Nanobody recognition of a helical site on 4-carboxymuconolactone decarboxylase

A protein surface that mixes charged and nonpolar side chains poses two problems at once. A binder must cover the nonpolar patches closely, and it must compensate nearby charges for the water they lose. The site studied here, on 4-carboxymuconolactone decarboxylase from Methanosarcinales, was such a surface, largely helical and rich in glutamate. All structures and binding effects described are computed predictions, not measurements, and may be mistaken.

The target sequence: MKKFSDALTSFIEKYPEVWEAHEKTGNLIHTSGPLDKKTCHLIQLGMAASAQLHGAVRSHVTQAFEAGATPEEIYHTVLLTLNTVGFPKMIMTYSWVRELLERLENEEH

The starting nanobody, numbered sequentially along its chain: QVQLQESGGGSVQAGGSLRLSCVASGSGSPPVRMDWYRQAPGKQRELVAGIYLSGYARYGDFVKGRFTISRDNAKNTVYLQMDSLKPEDTAVYYCAALVVLDDYDYYIYWGHGTQVTVSS

The predicted pose of the binder on its target:
């Protein structure tokens, strides 16, 4: 089966105008207040962890890293979820983040 | 990883035409959307036109039917046909590509830009 089963690609192709509106909304949210891009993505990482949304966790880790977040800041954000959402959700998020950060750090070299 | 190469920029007199091209390389799958932006000195970057894999295209308000975006998915290439050019269209034109990554992630890659100059 082709990789065309990627949910995001399929959604964007089927509903491009909804995607446009969603993307514009996201840009406005990130620019409508005083928090910088790094801080916004670290907060959204915590929200994604709480909801156990694997794709959102990866997206916000990547965007936080590109906005200058260090691996230490990203791991600390994951740790902060422990006493809010519980150890099982925290450790699952930790495993996703570790795998992704190892890949991103290697690509920078 | 993904690299974008713009071409087709240059100088033209008002009323003339130019055709910009942008080739995306290094992508495993075609970019789901390819856009042209422009930036004149002292101004913010603004959307000129964009086109999705599906063929859905949208344009900045200032275009007013003068430009046409198209893409060749087999070549991962986007084109911008610019007709009835005005001096106000003078800017650096940038290609951008929205690439869906594995694991439902996406990223937007940018080219280095090509200069378009329209003289009176």
């Amino acid at each position: 089966m082709k990789k065309f089963s990627d949910a995001l690609t399929s959604f964007i192709e089927k509903y491009p105008e909804v995607w446009e509106a969603h993307e514009k909304t996201g840009n406005l949210i990130h620019t409508s207040g005083p928090l910088d891009k790094k801080t916004c993505h670290l907060i959204q990482l915590g929200m994604a962890a709480s909801a156990q949304l694997h794709g959102a966790v990866r997206s916000h880790v990547t965007q936080a890293f590109e906005a200058g977040a260090t691996p230490e800041e990203i791991y600390h954000t994951v740790l902060l979820t422990l006493n809010t959402v519980g150890f099982p959700k925290m450790i699952m998020t930790y495993s996703w983040v570790r795998e992704l950060l190892e890949r991103l750090e290697n690509e920078e070299h | 990883q993904v690299q974008l190469q713009e071409s087709g920029g240059g100088s033209v007199q008002a009323g003339g035409s130019l055709r910009l091209s942008c080739v995306a390389s290094g992508s495993g799958s075609p970019p789901v959307r390819m856009d042209w932006y422009r930036q004149a000195p002292g101004k913010q970057r603004e959307l000129v036109a964009g086109i999705y894999l599906s063929g859905y295209a949208r344009y900045g308000d200032f275009v007013k039917g003068r430009f046409t975006i198209s893409r060749d998915n087999a070549k991962n290439t986007v084109y911008l046909q610019m007709d009835s050019l005005k001096p106000e269209d003078t800017a650096v034109y940038y290609c951008a590509a929205l690439v869906v990554l594995d694991d439902y992630d996406y990223y937007i890659y940018w080219g280095h830009g090509t200069q378009v100059t329209v003289s009176s």

In the starting model, the binder's CDR1 and CDR2 loops lay along target residues I12 to E23, while CDR3 reached target L8, W19, R58, S59 and E66. Each mutant was made from the best design so far and compared with it, and its substitutions were kept only where stated.

The first mutant was L53→S/Y104→M. Binder L53, in CDR2, had rested against target E13, and Y104, in CDR3, had grazed target L8. Predicted binding was essentially unchanged. S53 hydrogen-bonded to E13 and M104 remained marginal, so one modest contact seems to have replaced another.

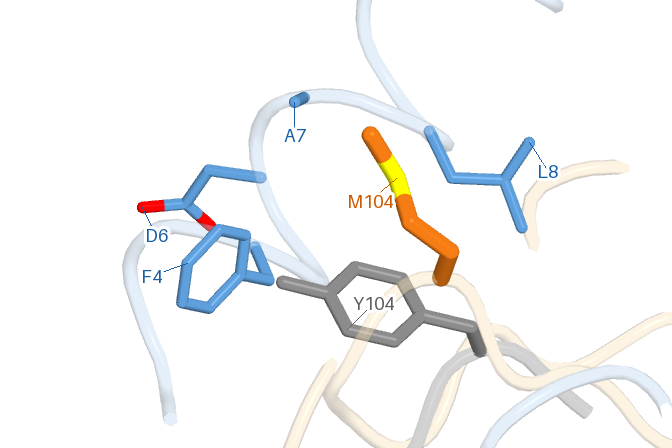
Y104→M near target F4, D6, A7 and L8, with the old side chain gray, the new one orange and target residues blue. These views use one predicted model apiece and draw its polar contacts as dashes; some don't hold up in repeat predictions, and the text doesn't count them.

R33→G/Y104→L changed the same CDR3 tyrosine along with a CDR1 arginine that had formed salt bridges to target E20 and E23. This mutant was a far poorer predicted binder and could not be placed reliably on the target. Glycine offers the glutamates no countercharge, which was the likelier cause, since position 104 had already tolerated methionine.

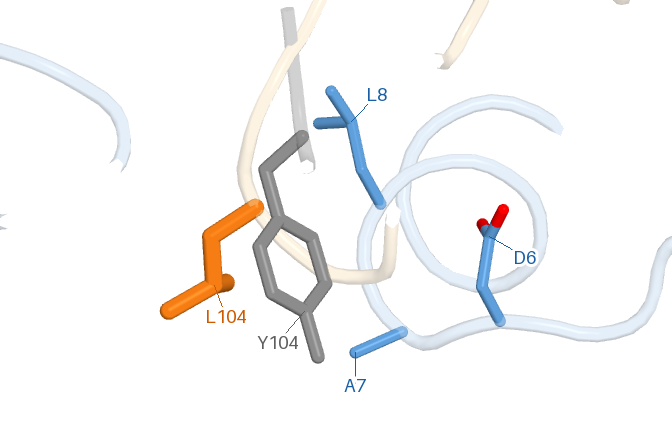
Y104→L beside target D6, A7 and L8.

In L53→I/R58→G, both in CDR2, the leucine had touched target E13 and the binder's R58 had paired with target E20. The predicted effect was strongly negative, with no dependable arrangement of the complex. Loss of the salt bridge probably mattered more than the exchange of leucine for its isomer.

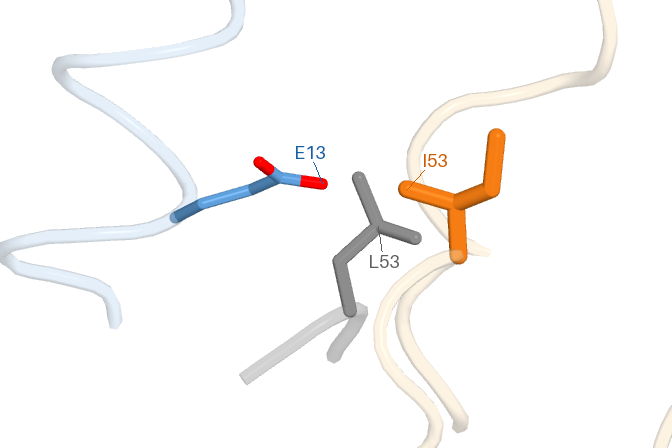
L53→I next to target E13.

V32→I/Y106→L altered nonpolar contacts, those of V32 in CDR1 with target I12 and of Y106 in CDR3 with target L8 and W19. The modelled interaction stayed about as strong. I32 extended to target T9 and E13, and L106 kept the tyrosine's partners, although binder L98 lost touch with W19. These positions appeared to allow some variation in hydrophobic shape.

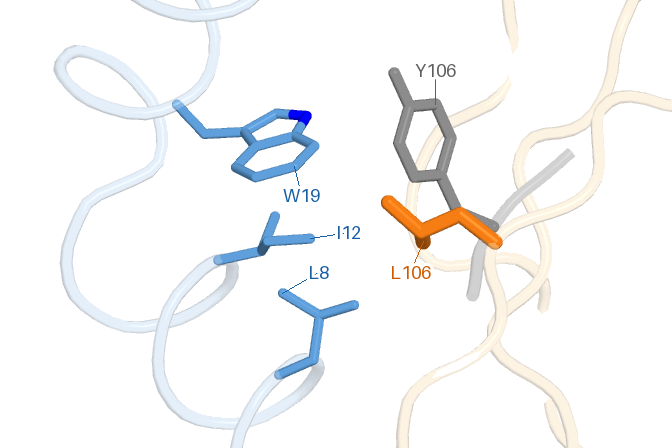
Y106→L with target L8, I12 and W19.

R33→Y/Y52→F/D103→L involved every CDR. R33 had paired with target E20 and E23, Y52 had covered target I12, P16 and W19 while hydrogen-bonding to E20, and D103 had lacked a steady partner. The combination was predicted to impair binding severely, and its orientation was uncertain. Removing both a positive charge and a hydroxyl plausibly left E20 poorly compensated.

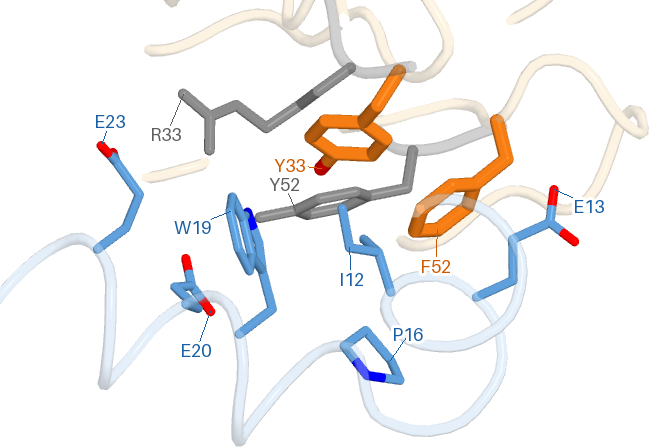
Y52→F and R33→Y among target I12, P16, W19, E20 and E23.

Y107→R replaced a CDR3 tyrosine that had leaned on target E66. This mutant was a better predicted binder and became the best design so far. R107 formed a salt bridge with E66, and matching the carboxylate with a positive charge apparently outweighed the packing lost at binder Y52, Y56 and D105. Because the substitution was made alone, the gain could be assigned to it.

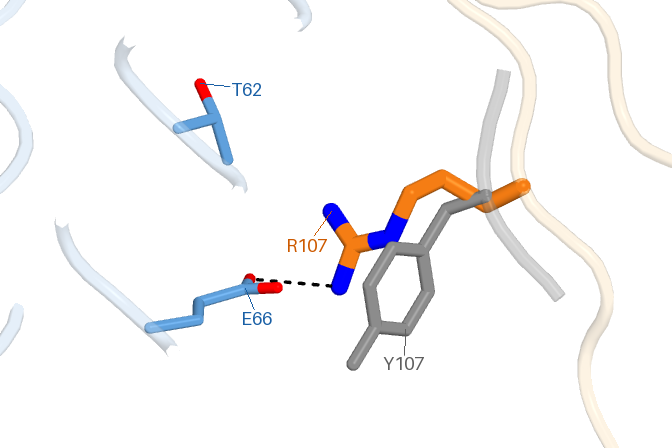
Y107→R beside target T62 and E66.

On that background, Y104→Q exchanged a ring that now lay against target G55. The predicted effect was neutral. Glutamine touched target G55 and A56, suggesting that an aromatic ring was dispensable here.

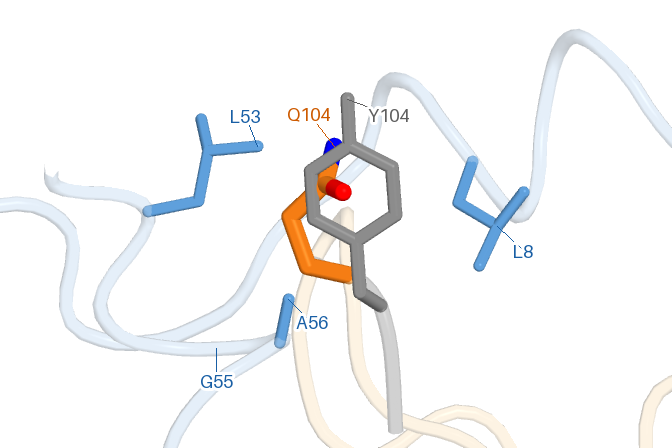
Y104→Q near target L8, L53, G55 and A56.

In R33→K/R58→N/L101→I, the binder's arginines had been paired with target E23 and E20 respectively, and L101 in CDR3 had brushed target K3, F4 and S5. The modelled interaction became much weaker and lost its defined geometry. Lysine preserved the charge at 33, so either its shorter reach or the neutral asparagine at 58 could have been responsible.

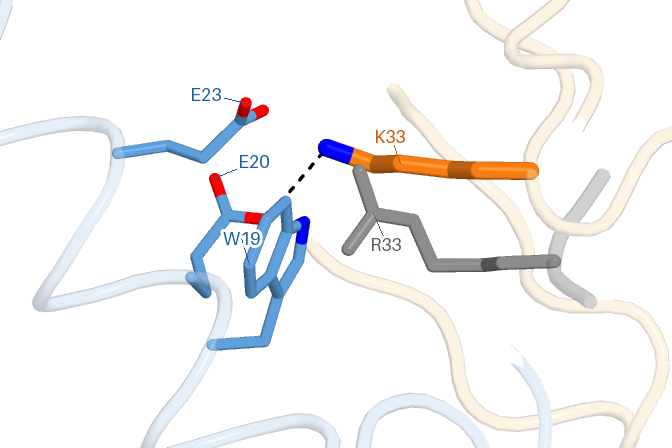
R33→K with target W19, E20 and E23.

R33→E/L53→R changed the arginine paired with target E23 and the leucine beside target E13. The predicted effect was strongly negative, and no trustworthy complex emerged. A glutamate facing target E20 and E23 would be expected to repel them, and a positive charge added at 53 evidently did not compensate.

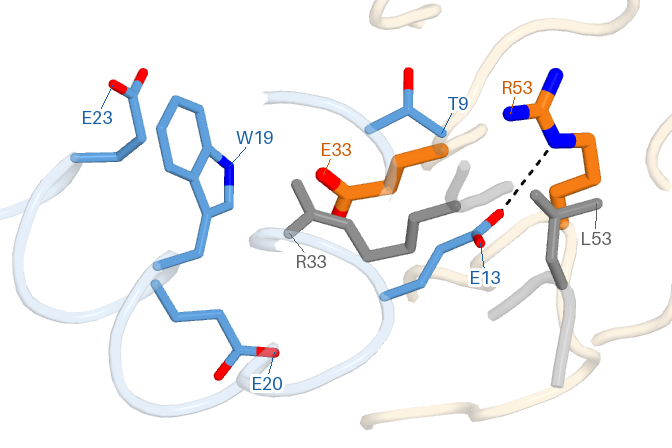
L53→R and R33→E near target T9, E13, W19, E20 and E23.

R58→Y/D103→H replaced the binder's CDR2 partner for target E20 and a CDR3 aspartate that by now hydrogen-bonded to target S5. The mutant was a much poorer predicted binder, with no settled position on the target. Histidine may have contributed, but tyrosine, like glycine and asparagine before it, removed the positive charge at 58.

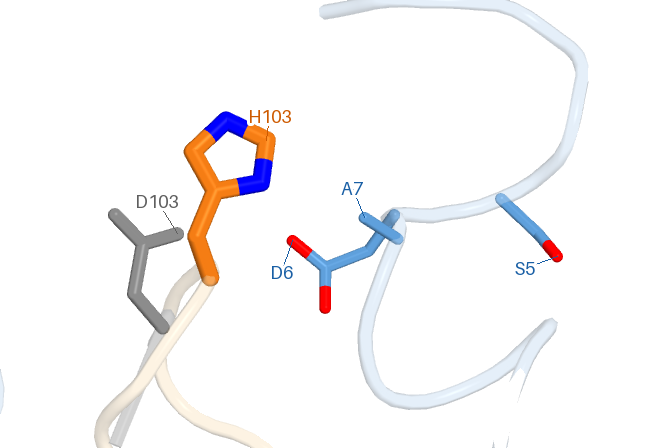
D103→H beside target S5, D6 and A7.

In S29→N/D105→F, the CDR1 serine had made no lasting contact and the CDR3 aspartate had touched target S59. The pair was predicted to improve binding and was carried forward. F105 lay against target R58 and S59, N29 skimmed target D6, and binder Y52 and Y56 regained contact with target W19 and E17. An aromatic ring can pack well along an arginine, making F105 the likelier contributor, though it was not tested alone.

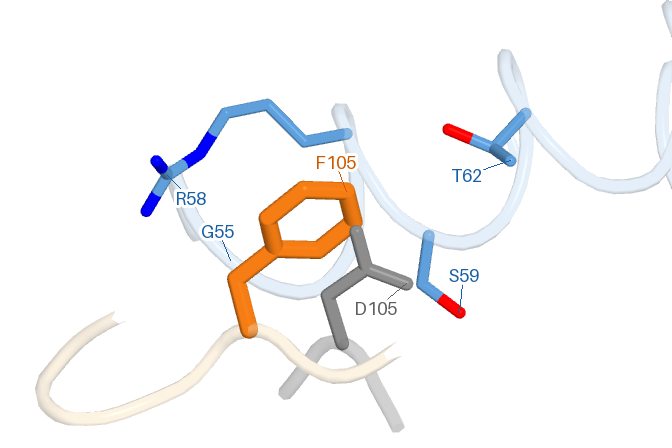
D105→F with target G55, R58, S59 and T62.

R33→G/D102→H/R107→K changed residues that had all formed salt bridges: R33 with target E20 and E23, D102 in CDR3 with target R58, and R107 with target E66 and E107. The modelled interaction weakened greatly, and the new contacts could not be established. The result resembled that of the earlier glycine at 33, so it said little about whether lysine could serve at 107.

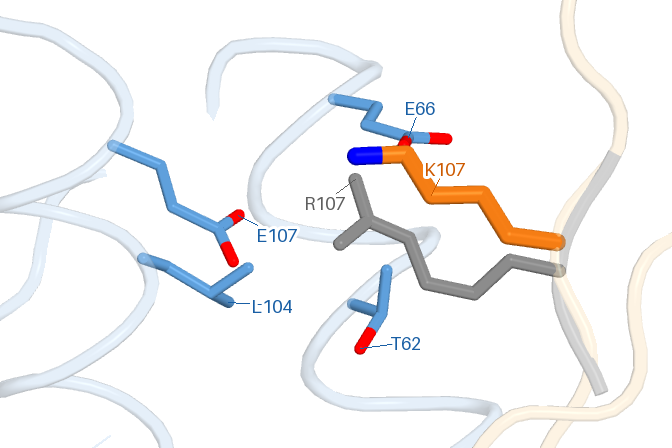
R107→K near target T62, E66, L104 and E107.

S54→N lengthened a CDR2 side chain that had only lightly touched target E13 and P16. Predicted binding held level. The asparagine hydrogen-bonded to the backbone of E13, but such a bond may do little more than replace one to water.

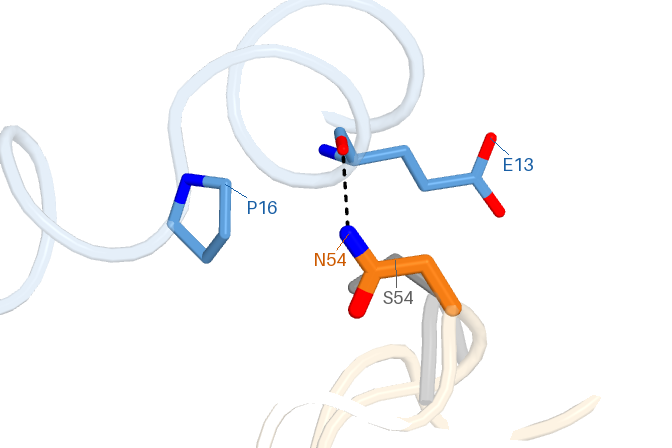
S54→N beside target E13 and P16.

In R33→P/Y56→F, the arginine had engaged target E20 and E23, and the CDR2 tyrosine had covered target P16 and E17. The predicted effect was large and negative. The complex could still be modelled, but P33 had no steady partner, F56 retained only P16, and binder Y52 lost target W19. The missing salt bridges were again the likeliest cause, perhaps compounded by proline's constraint on the backbone.

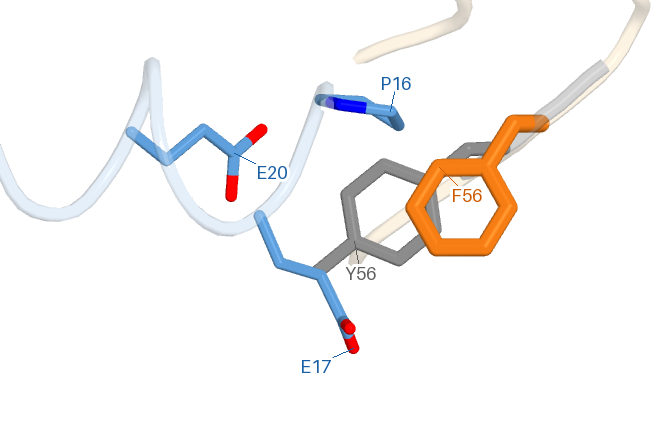
Y56→F with target P16, E17 and E20.

L53→Y/S54→N/F105→L altered the CDR2 neighbours of target E13 and the ring lying on target R58 and S59. This mutant was a poorer predicted binder. Y53 hardly reached E13, N54 repeated its backbone hydrogen bond, and L105 touched target T62 instead of the ring's partners. Since S54→N alone had been neutral, reduced packing at 53 or 105 probably explained the decline.

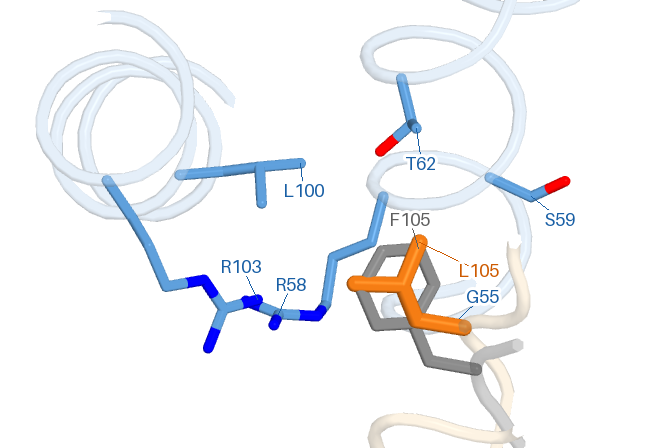
F105→L among target G55, R58, S59, T62, L100 and R103.

N29→F/F105→D replaced the asparagine near target D6 and returned the position contacting target R58 and S59 to aspartate. The modelled interaction got weaker. F29 found no regular partner, D105 touched only S59, and the contacts regained by binder Y52 and Y56 disappeared. This reversal supported a role for the ring at 105, although position 29 had again changed with it.

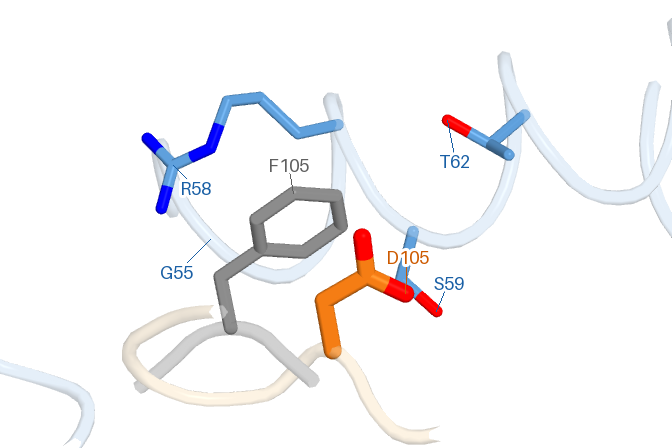
F105→D near target G55, R58, S59 and T62.

In V32→Y/F105→Q, the valine had sat against target T9 and I12, and the phenylalanine against target R58 and S59. The substitutions were predicted to impair binding greatly. Both new residues kept those partners and added hydrogen bonds to the target backbone, yet binder R33 lost its bridge to target E20, and Y52 lost target P16 and W19. The bulky tyrosine may have displaced its neighbours, adding to any cost of removing the ring at 105.

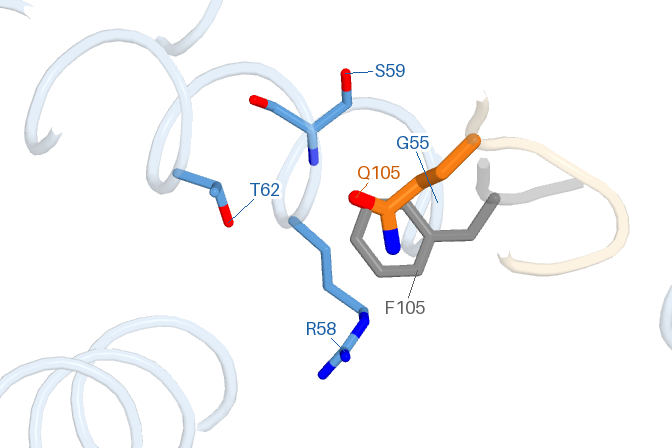
F105→Q beside target G55, R58, S59 and T62.

L53→F/R58→K/Y104→Q changed the leucine resting on target E13, the binder arginine paired with target E20, and the tyrosine loosely adjoining target L8, G55 and R58. The predicted effect was positive, and the substitutions were kept. F53 reached target K2 and F4, K58 preserved the salt bridge, and Q104 hydrogen-bonded to the backbone of G55. Binder S54 gained hydrogen bonds to E13, while D103 lost a backbone bond to L8. Y104→Q had been neutral in an earlier design, so the CDR2 changes were the more plausible source of the gain, though neither was isolated.

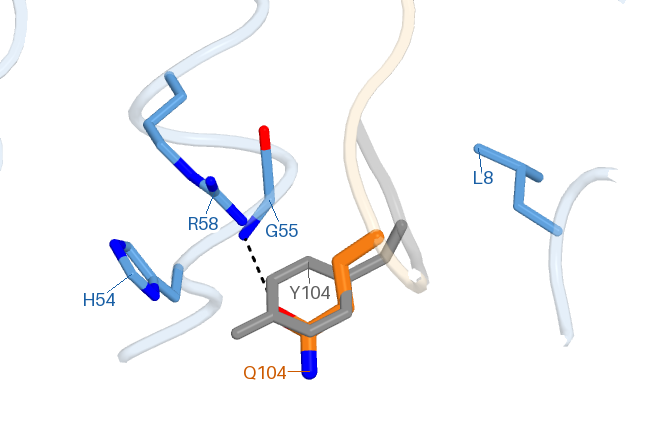
Y104→Q with target L8, H54, G55 and R58.

That mutant was the best design overall and a far better predicted binder than the starting nanobody, from which it differed by S29→N/L53→F/R58→K/Y104→Q/D105→F/Y107→R. Its interface was modelled with confidence, although binder D103 remained close to the like charge of target D6.

The final sequence: QVQLQESGGGSVQAGGSLRLSCVASGSGNPPVRMDWYRQAPGKQRELVAGIYFSGYAKYGDFVKGRFTISRDNAKNTVYLQMDSLKPEDTAVYYCAALVVLDDQFYRIYWGHGTQVTVSS

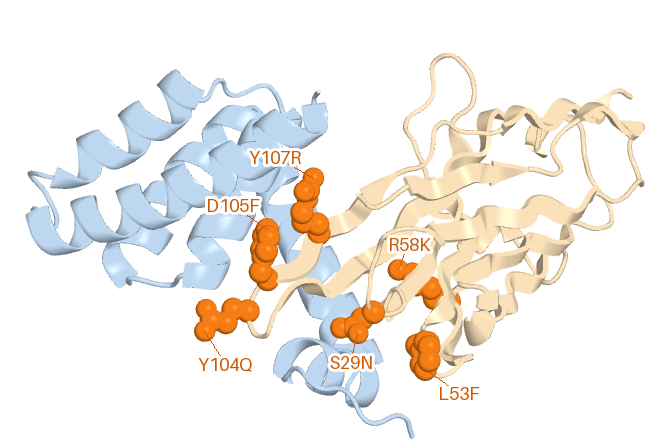
The whole final complex, with the target pale blue, the binder pale orange and side chains that differ from the start as orange spheres.

For this target, the predictions favored above all positive charges facing the glutamates: arginine at binder position 33 for target E20 and E23, arginine or lysine at 58 for target E20, and arginine at 107 for target E66 and E107. Every mutant that replaced R33 or neutralized binder position 58 was a far poorer predicted binder, although each carried other substitutions too.

Alongside these charges, the favored designs covered target L8, I12, P16 and W19 with binder Y52 and Y56, a compact aliphatic residue at 32, and a hydrophobic one such as tyrosine or leucine at 106. Phenylalanine accompanied predicted gains both at 105, against target R58 and S59, and at 53, against target K2 and F4, whereas binder position 104 was permissive. The predictions argued against an acidic residue at 33 and, less directly, against a bulky one at 32 or giving up the ring at 105. An added hydrogen bond was not in itself enough to strengthen the modelled interaction.